Student: The target is an OB domain-containing protein from Eubacteriales: MGKKGTEGESSNDKSSPKTETVSNEQAVETEVPTEAQIEYTAYTTDEMIDDLEANAMNATDKYKGKYIQVTGKLSNIDAQGSYISLSKEANDFTLLSVQCFIKTDEQKEAIKTMNKGDTITLKGKCTDVGEILGYTLNIDSIG

The starting antibody Fv, numbered sequentially along each chain, is: VH: QVQLVQSGAEVKKPGASVKVSCKASGYNFAGYFMHWVRQAPGQGLEWMGYIYPGYGAAKYNEKFRGKATMTSDTSASTAYMELSSLRSDDTAVYYCARQRGPADHLDYWGQGTTVTVSS VL: DIVMTQSPSTLSASVGDRVTITCKASQDIDDFLAWYQQKPGKAPKLLISDADTLQSGVPSRFSGSGSGTEFTLTISSLQPDDFATYFCQQQYRDLRTFGQGTKLEIK

This is the structural model for those sequences.
Amino acid sequence: MGKKGTEGESSNDKSSPKTETVSNEQAVETEVPTEAQIEYTAYTTDEMIDDLEANAMNATDKYKGKYIQVTGKLSNIDAQGSYISLSKEANDFTLLSVQCFIKTDEQKEAIKTMNKGDTITLKGKCTDVGEILGYTLNIDSIG
Amino acid sequence: QVQLVQSGAEVKKPGASVKVSCKASGYNFAGYFMHWVRQAPGQGLEWMGYIYPGYGAAKYNEKFRGKATMTSDTSASTAYMELSSLRSDDTAVYYCARQRGPADHLDYWGQGTTVTVSS
Amino acid sequence: DIVMTQSPSTLSASVGDRVTITCKASQDIDDFLAWYQQKPGKAPKLLISDADTLQSGVPSRFSGSGSGTEFTLTISSLQPDDFATYFCQQQYRDLRTFGQGTKLEIK
Repeated sequence: MGKKGTEGESSNDKSSPKTETVSNEQAVETEVPTEAQIEYTAYTTDEMIDDLEANAMNATDKYKGKYIQVTGKLSNIDAQGSYISLSKEANDFTLLSVQCFIKTDEQKEAIKTMNKGDTITLKGKCTDVGEILGYTLNIDSIG
Repeated sequence: QVQLVQSGAEVKKPGASVKVSCKASGYNFAGYFMHWVRQAPGQGLEWMGYIYPGYGAAKYNEKFRGKATMTSDTSASTAYMELSSLRSDDTAVYYCARQRGPADHLDYWGQGTTVTVSS
Repeated sequence: DIVMTQSPSTLSASVGDRVTITCKASQDIDDFLAWYQQKPGKAPKLLISDADTLQSGVPSRFSGSGSGTEFTLTISSLQPDDFATYFCQQQYRDLRTFGQGTKLEIK
């Protein structure tokens, strides 16, 4: 028997932000439903990795579970298309990086146009902060 | 299919040491964290630490630093945990468990190795 | 250290009952929480990750909810196969900690 999960997008994001109340402005008759808007805080890989090396507990509280925009040097592209790694732009004698997991075919296509050494900016959720490999992030969008 | 097979049960006297093995198959052993978790008789689960076999780097729950030593042999796809200076309260079942992906999910577990420490 | 406290420690219930097990964290752990099921003599089995994400092959009568410091595991209609011990585990800090467990027994 084939098991078959309906793996459709979970409803864990029910953007049920309440609507603003009340306005006497002459709004368009059809109000666009308010989707949950994710605000991404911008960081560089340099500052993220420096923070982790300085104090992993503080880095965890600062980044883990947060939506961030990360800019850094593309240092590795997984041959099987699972992830890319962003390293520091500065001197990178560290093995720490930001490992960014690819979630869609659109993302995969965008990454095929890139080369190691390029400066890359992407947005996503930081899912782990580790002292051995560094950060992991699920990519929401690239650019 | 992922499988973790641990070494057999051990009976030890206080003061001795024991080395438990966990042989992995069905995946790239070097690329996944391996965790160790213990369970004393009738008790809950206690995290002991992990190793990343590709780098040979380990992190320990501070409670077990100096007591436990985690190593791996990537050519044999096997993780090891050695316990030294055994005491009766080290009697427990010891599990290895694999971490998968960006979240810390222990998705595959070994069958456990019972270590009994008695005079 | 993040302390995970489960309640109740033991729960007696009948087949068909709806049961809820609670896990409280000593600090905010966002949604970085997993639930495991363990039967006697067996290794734990991962049921739920990230507080509410059901693992492949786990029956849909299991569900998880919560974030921050309070989390629940719910079994909507208890089956004979569900009598086991359940553990939560925080995955927020590198130092992982488990709850003490909830033993679900047949009434």

Tutor: All structures and effects here are a model's predictions, plausible but unverified by measurement.

Student: The first step swaps VH Asp104 to Thr in CDR-H3, where Asp has no steady target contact. Suppose this swap were present. Would the predicted binder be poorer?

Tutor: No, a better one, and it becomes the parent. The pose shifts, Thr packs against target Asp128, and VH Pro102 gains a backbone hydrogen bond to target Thr127, though VL Asp94 now nears the like-charged Asp128. A neutral side chain probably suits this acidic neighbour better.

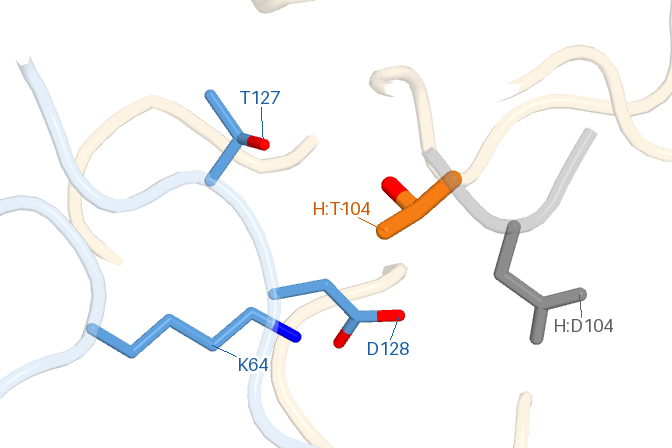
VH Asp104 (gray) to Thr (orange), with target Lys64, Thr127 and Asp128 in blue. These views use one predicted model apiece and draw its polar contacts as dashes; the description keeps to bonds found in a majority of the models.

Student: In CDR-L3, VL Tyr92 rests against target Thr60 and Lys64, hydrogen-bonds to Asp61 and makes a backbone hydrogen bond to Lys64. Is VL Tyr92 to Asp expected to bind worse than the parent?

Tutor: Yes, far worse. In a different pose, Asp keeps the backbone bond and forms a salt bridge with Lys64. That apparently cannot repay the lost packing and Asp61 bond.

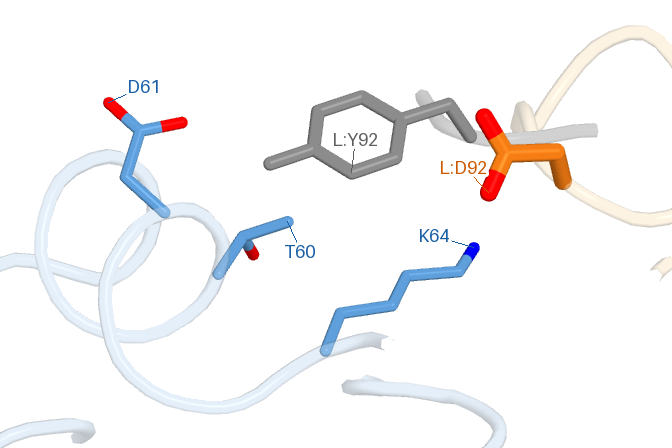
VL Tyr92 to Asp, with target Thr60, Asp61 and Lys64.

Student: Its neighbour VL Arg93 forms a salt bridge with target Asp61. Say whether VL Arg93 to Trp raises predicted binding.

Tutor: It doesn't; it lowers it greatly. Trp lies against target Thr60 in a shifted pose, but the bridge is gone, as is VL Tyr92's bond to Asp61. Leaving that carboxylate without these partners is probably costly.

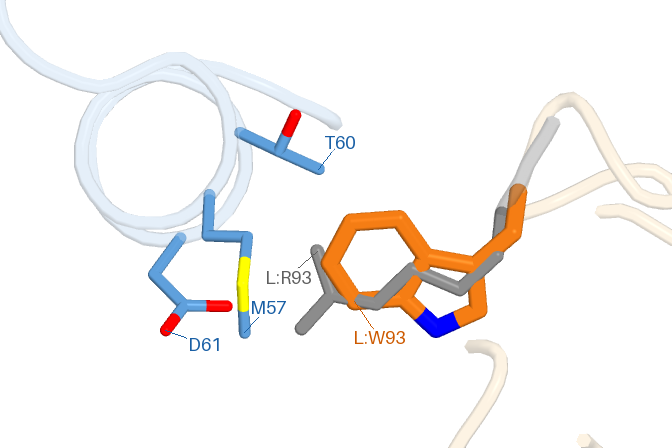
VL Arg93 to Trp, with target Met57, Thr60 and Asp61.

Student: Characterise the computed effect of VL Tyr92 to Trp, enlarging the ring that touches target Thr60, Asp61 and Lys64.

Tutor: Very unfavourable: predicted binding suffers badly. The pose shifts, and Trp keeps the Lys64 contacts but loses Thr60 and Asp61. Aromatic character alone seems insufficient.

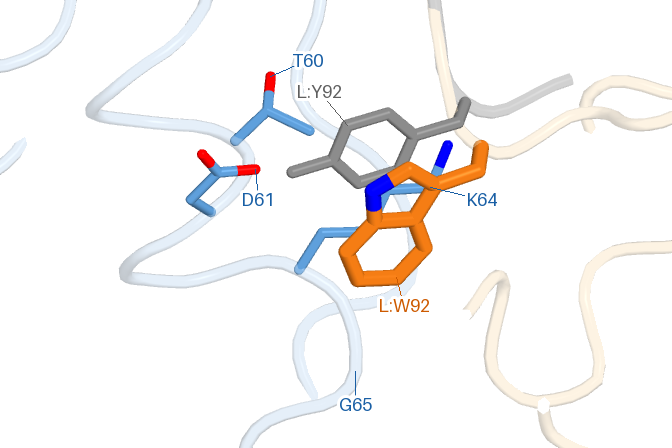
VL Tyr92 to Trp, with target Thr60, Asp61, Lys64 and Gly65.

Student: In CDR-H2, VH Lys59 makes a salt bridge with target Glu131. Does modelled binding survive VH Lys59 to Ser intact?

Tutor: Yes, essentially intact, though the parent keeps Lys. Ser hydrogen-bonds to Glu131 in a shifted pose, suggesting that a polar partner can serve without a charge.

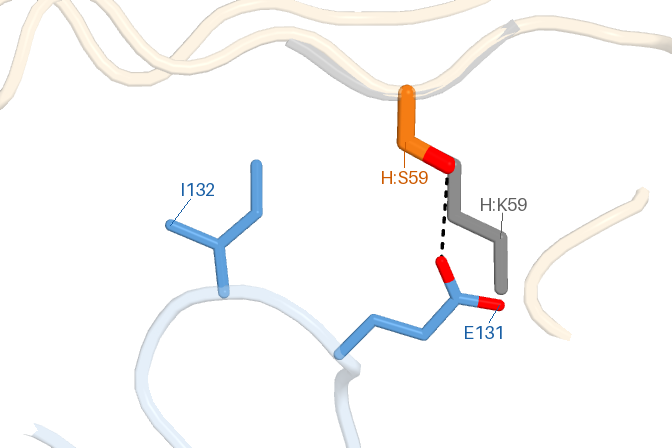
VH Lys59 to Ser, the old binder overlaid on the new pose, with target Glu131 and Ile132.

Student: VL Gln91, in CDR-L3, has a backbone hydrogen bond to target Lys64. Suppose VL Gln91 to Asp were present. Would you expect a poorer binder?

Tutor: No, a better one is predicted, so Asp91 joins VH Thr104 in the parent. The backbone bond is unchanged, so contacts don't explain the gain. Longer-range attraction to Lys64 is one possibility.

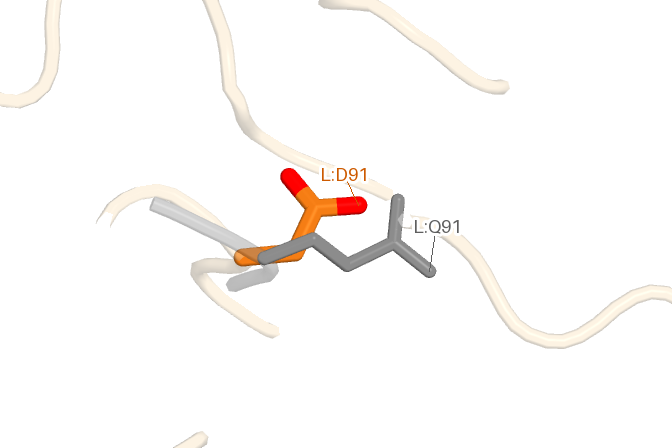
VL Gln91 to Asp, with no target residue near enough to draw.

Student: In deciding what to keep, should we expect VL Tyr92 to His to bind worse than this parent? It replaces the phenol touching target Thr60, Asp61 and Lys64.

Tutor: Yes, far worse in the prediction. No reliable pose emerges, so new contacts can't be described. The smaller ring may be unable to pack and reach Asp61 at once.

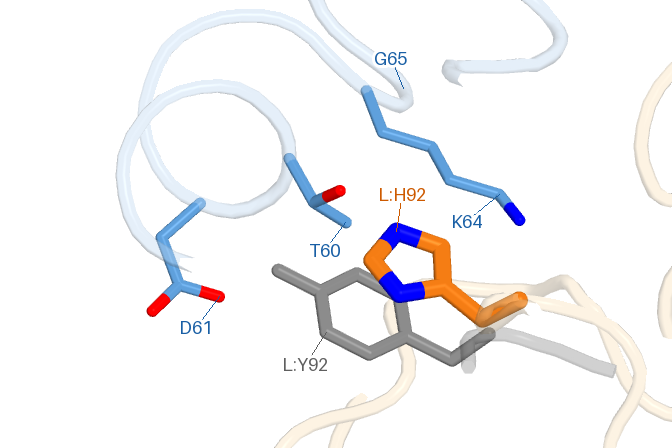
VL Tyr92 to His, overlaid on the parent's pose, with target Thr60, Asp61, Lys64 and Gly65.

Student: Say whether VL Tyr92 to Pro, at that same Thr60, Asp61 and Lys64 patch, raises computed binding.

Tutor: It doesn't; it lowers it sharply, and the binder's placement becomes uncertain. Proline lacks the aromatic ring and hydroxyl, and may also distort the loop.

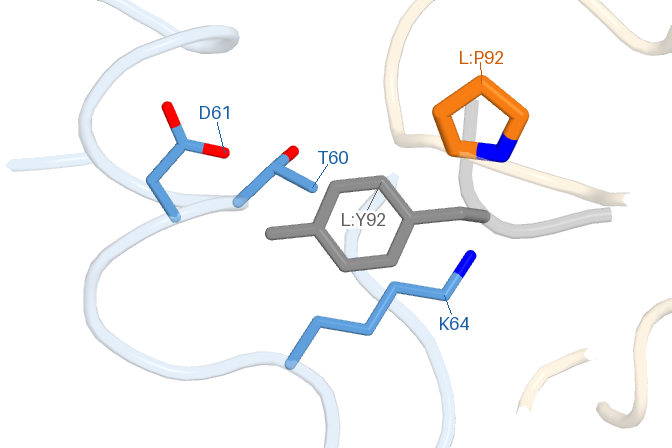
VL Tyr92 to Pro, overlaid on the parent's pose, with target Thr60, Asp61 and Lys64.

Student: In CDR-L1, VL Phe32 lies against target Lys64, Gly65 and Thr127. Characterise the effect of VL Phe32 to Tyr.

Tutor: Neutral: predicted binding is about unaltered, and Phe stays. In a shifted pose, Tyr keeps the packing and hydrogen-bonds to the backbone of Gly65 and Thr127, while VH Pro102 meets target Asn138. The new bonds may merely replace bonds to water.

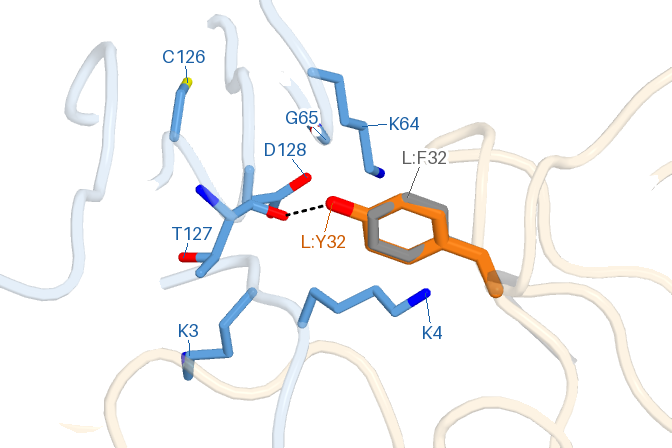
VL Phe32 to Tyr, the old binder overlaid on the new pose, with target residues including Lys64, Gly65 and Thr127.

Student: Does predicted binding survive VL Tyr92 to Val, which puts a branched hydrophobe where Tyr meets target Thr60, Asp61 and Lys64?

Tutor: No, it weakens severely, with no dependable pose. Val is probably too short, and its side chain cannot hydrogen-bond. Together, the swaps here suggest a need for both tyrosine's shape and its hydroxyl.

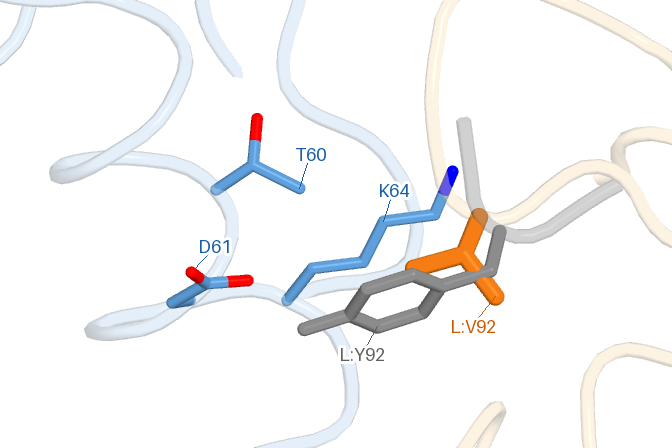
VL Tyr92 to Val, overlaid on the parent's pose, with target Thr60, Asp61 and Lys64.

Student: VL Asp52, in CDR-L2, makes no lasting target contact. Suppose VL Asp52 to Tyr were present. Would the modelled binder be poorer?

Tutor: Yes, a poorer one. Tyr finds no steady contact either, but the pose shifts and VL Arg93 loses a hydrogen bond to the backbone of target Met57. The harm may be indirect; local contacts don't explain it.

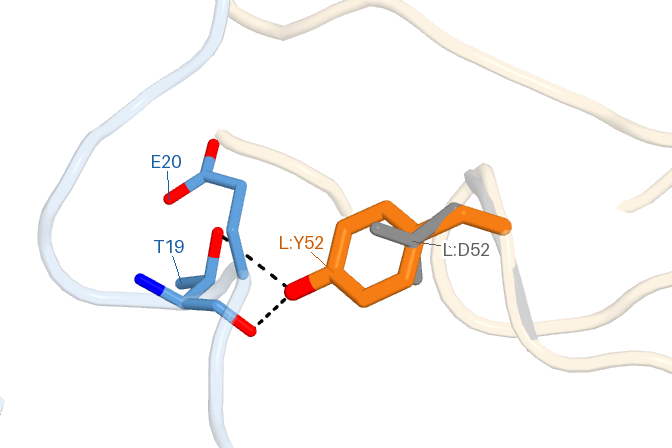
VL Asp52 to Tyr, the old binder overlaid on the new pose, with target Thr19 and Glu20.

Student: In the parent, then, VL Arg93 holds both the target's Met57 backbone and Asp61. Should the VL Arg93 to Lys variant be expected to bind worse?

Tutor: Yes, far worse than the parent. The pose shifts, Lys only grazes target Lys64, and VL Tyr92 loses target Thr60 and Asp61. A new salt bridge from VL Asp30 to target Lys125 doesn't compensate. Arginine's broad, hydrogen-bonding guanidinium group seems to matter beyond its charge.

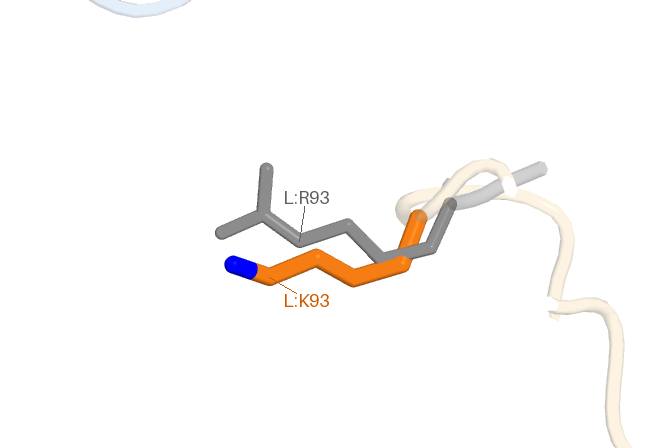
VL Arg93 to Lys, the old binder overlaid on the new pose, with no target residue near enough to draw.

Student: VL Asp94, in CDR-L3, sits near the like charges of target Asp128 and Glu131. Say whether VL Asp94 to Ala raises predicted binding.

Tutor: It doesn't; it lowers it. Ala has no steady target contact, and removing repulsion ought to help, so the contacts leave this unexplained. Perhaps Asp supports the loop's shape.

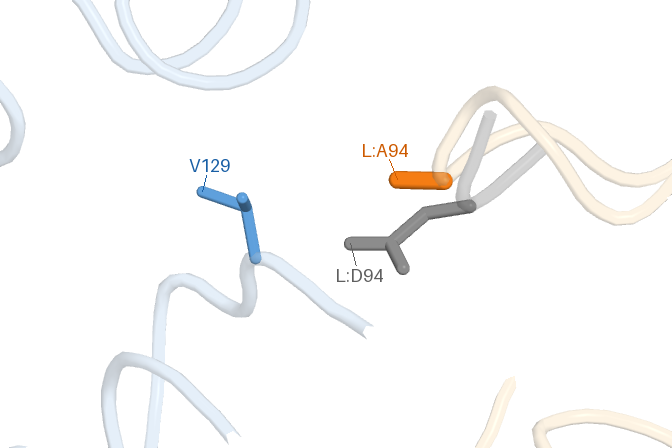
VL Asp94 to Ala, with target Val129.

Student: Characterise the effect of VL Phe32 to Leu, replacing the ring against target Lys64, Gly65 and Thr127.

Tutor: Strongly unfavourable: computed binding suffers, and no trustworthy pose remains. Since Phe and Tyr both serve, this surface probably prefers a flat aromatic ring to a branched chain.

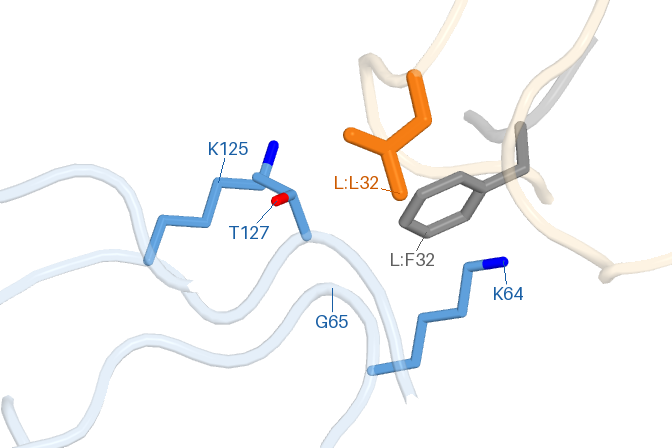
VL Phe32 to Leu, with target Lys64, Gly65, Lys125 and Thr127.

Student: VH Gly101, in CDR-H3, only brushes the target's Phe101. Does modelled binding survive VH Gly101 to Leu intact?

Tutor: Yes, and it improves, so this step gives the new parent. Leu packs against that phenylalanine, probably burying hydrophobic surface that glycine leaves uncovered.

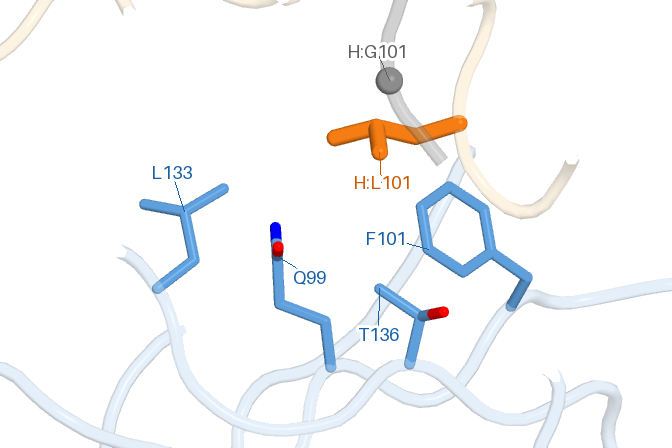
VH Gly101 to Leu, with target Gln99, Phe101, Leu133 and Thr136.

Student: VL Asp31, in CDR-L1, scarcely reaches target Lys125. Suppose VL Asp31 to Asn were present. Would the predicted binder be poorer?

Tutor: No, about as good as before, and Asp stays. Asn just skims target Glu7 and Gly8. Such marginal contacts probably contribute little either way.

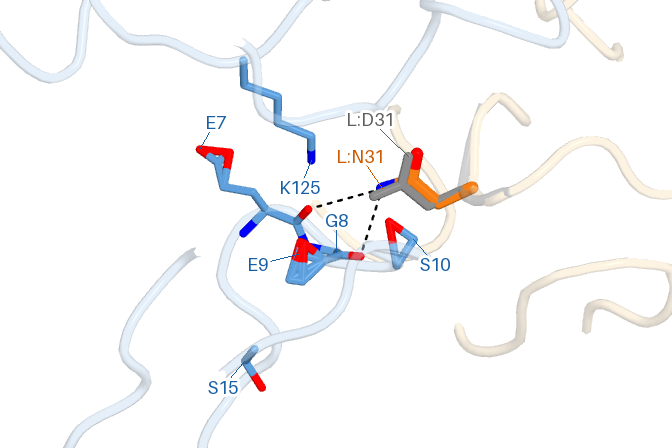
VL Asp31 to Asn, with target residues including Glu7, Gly8 and Lys125.

Student: Which design ranks highest overall?

Tutor: The one carrying VH Asp104 to Thr, VL Gln91 to Asp and VH Gly101 to Leu. Its interface is confidently modelled, and it is predicted to bind far better than the start: VH: QVQLVQSGAEVKKPGASVKVSCKASGYNFAGYFMHWVRQAPGQGLEWMGYIYPGYGAAKYNEKFRGKATMTSDTSASTAYMELSSLRSDDTAVYYCARQRLPATHLDYWGQGTTVTVSS VL: DIVMTQSPSTLSASVGDRVTITCKASQDIDDFLAWYQQKPGKAPKLLISDADTLQSGVPSRFSGSGSGTEFTLTISSLQPDDFATYFCQQDYRDLRTFGQGTKLEIK

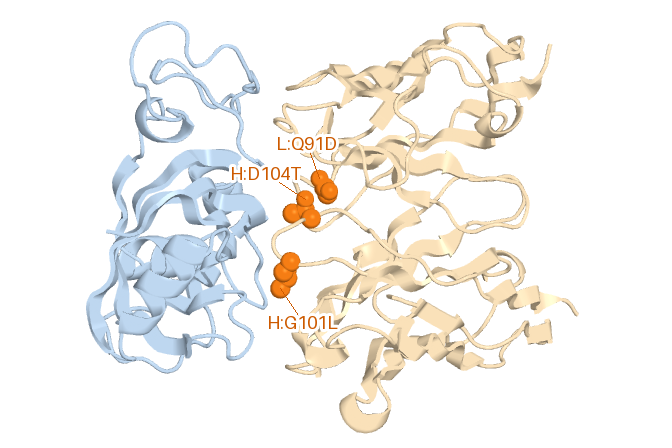
The final complex, with the target pale blue, the binder pale orange and side chains that differ from the start as orange spheres.

Student: What does this target want from a binder?

Tutor: The predictions favour Tyr at VL 92 and Arg at VL 93 against the target's helical Met57, Thr60 and Asp61 and nearby Lys64, plus an aromatic ring at VL 32 over Lys64, Gly65 and Thr127. They prefer hydrophobic Leu at VH 101 against target Phe101, neutral Thr at VH 104 beside target Asp128, and Asp at VL 91.

VH Phe33, Tyr50, Tyr52, Tyr55 and Ala57 cover the target's hydrophobic Ile132 and Leu133, though no swap tests them. VH 59 and VL 31 tolerate the neutral polar replacements tried.

The predictions argue against even conservative-looking swaps at VL 92 and 93, against losing the ring at VL 32, and against assuming that VL Asp52 and Asp94 are dispensable because they show no helpful contact.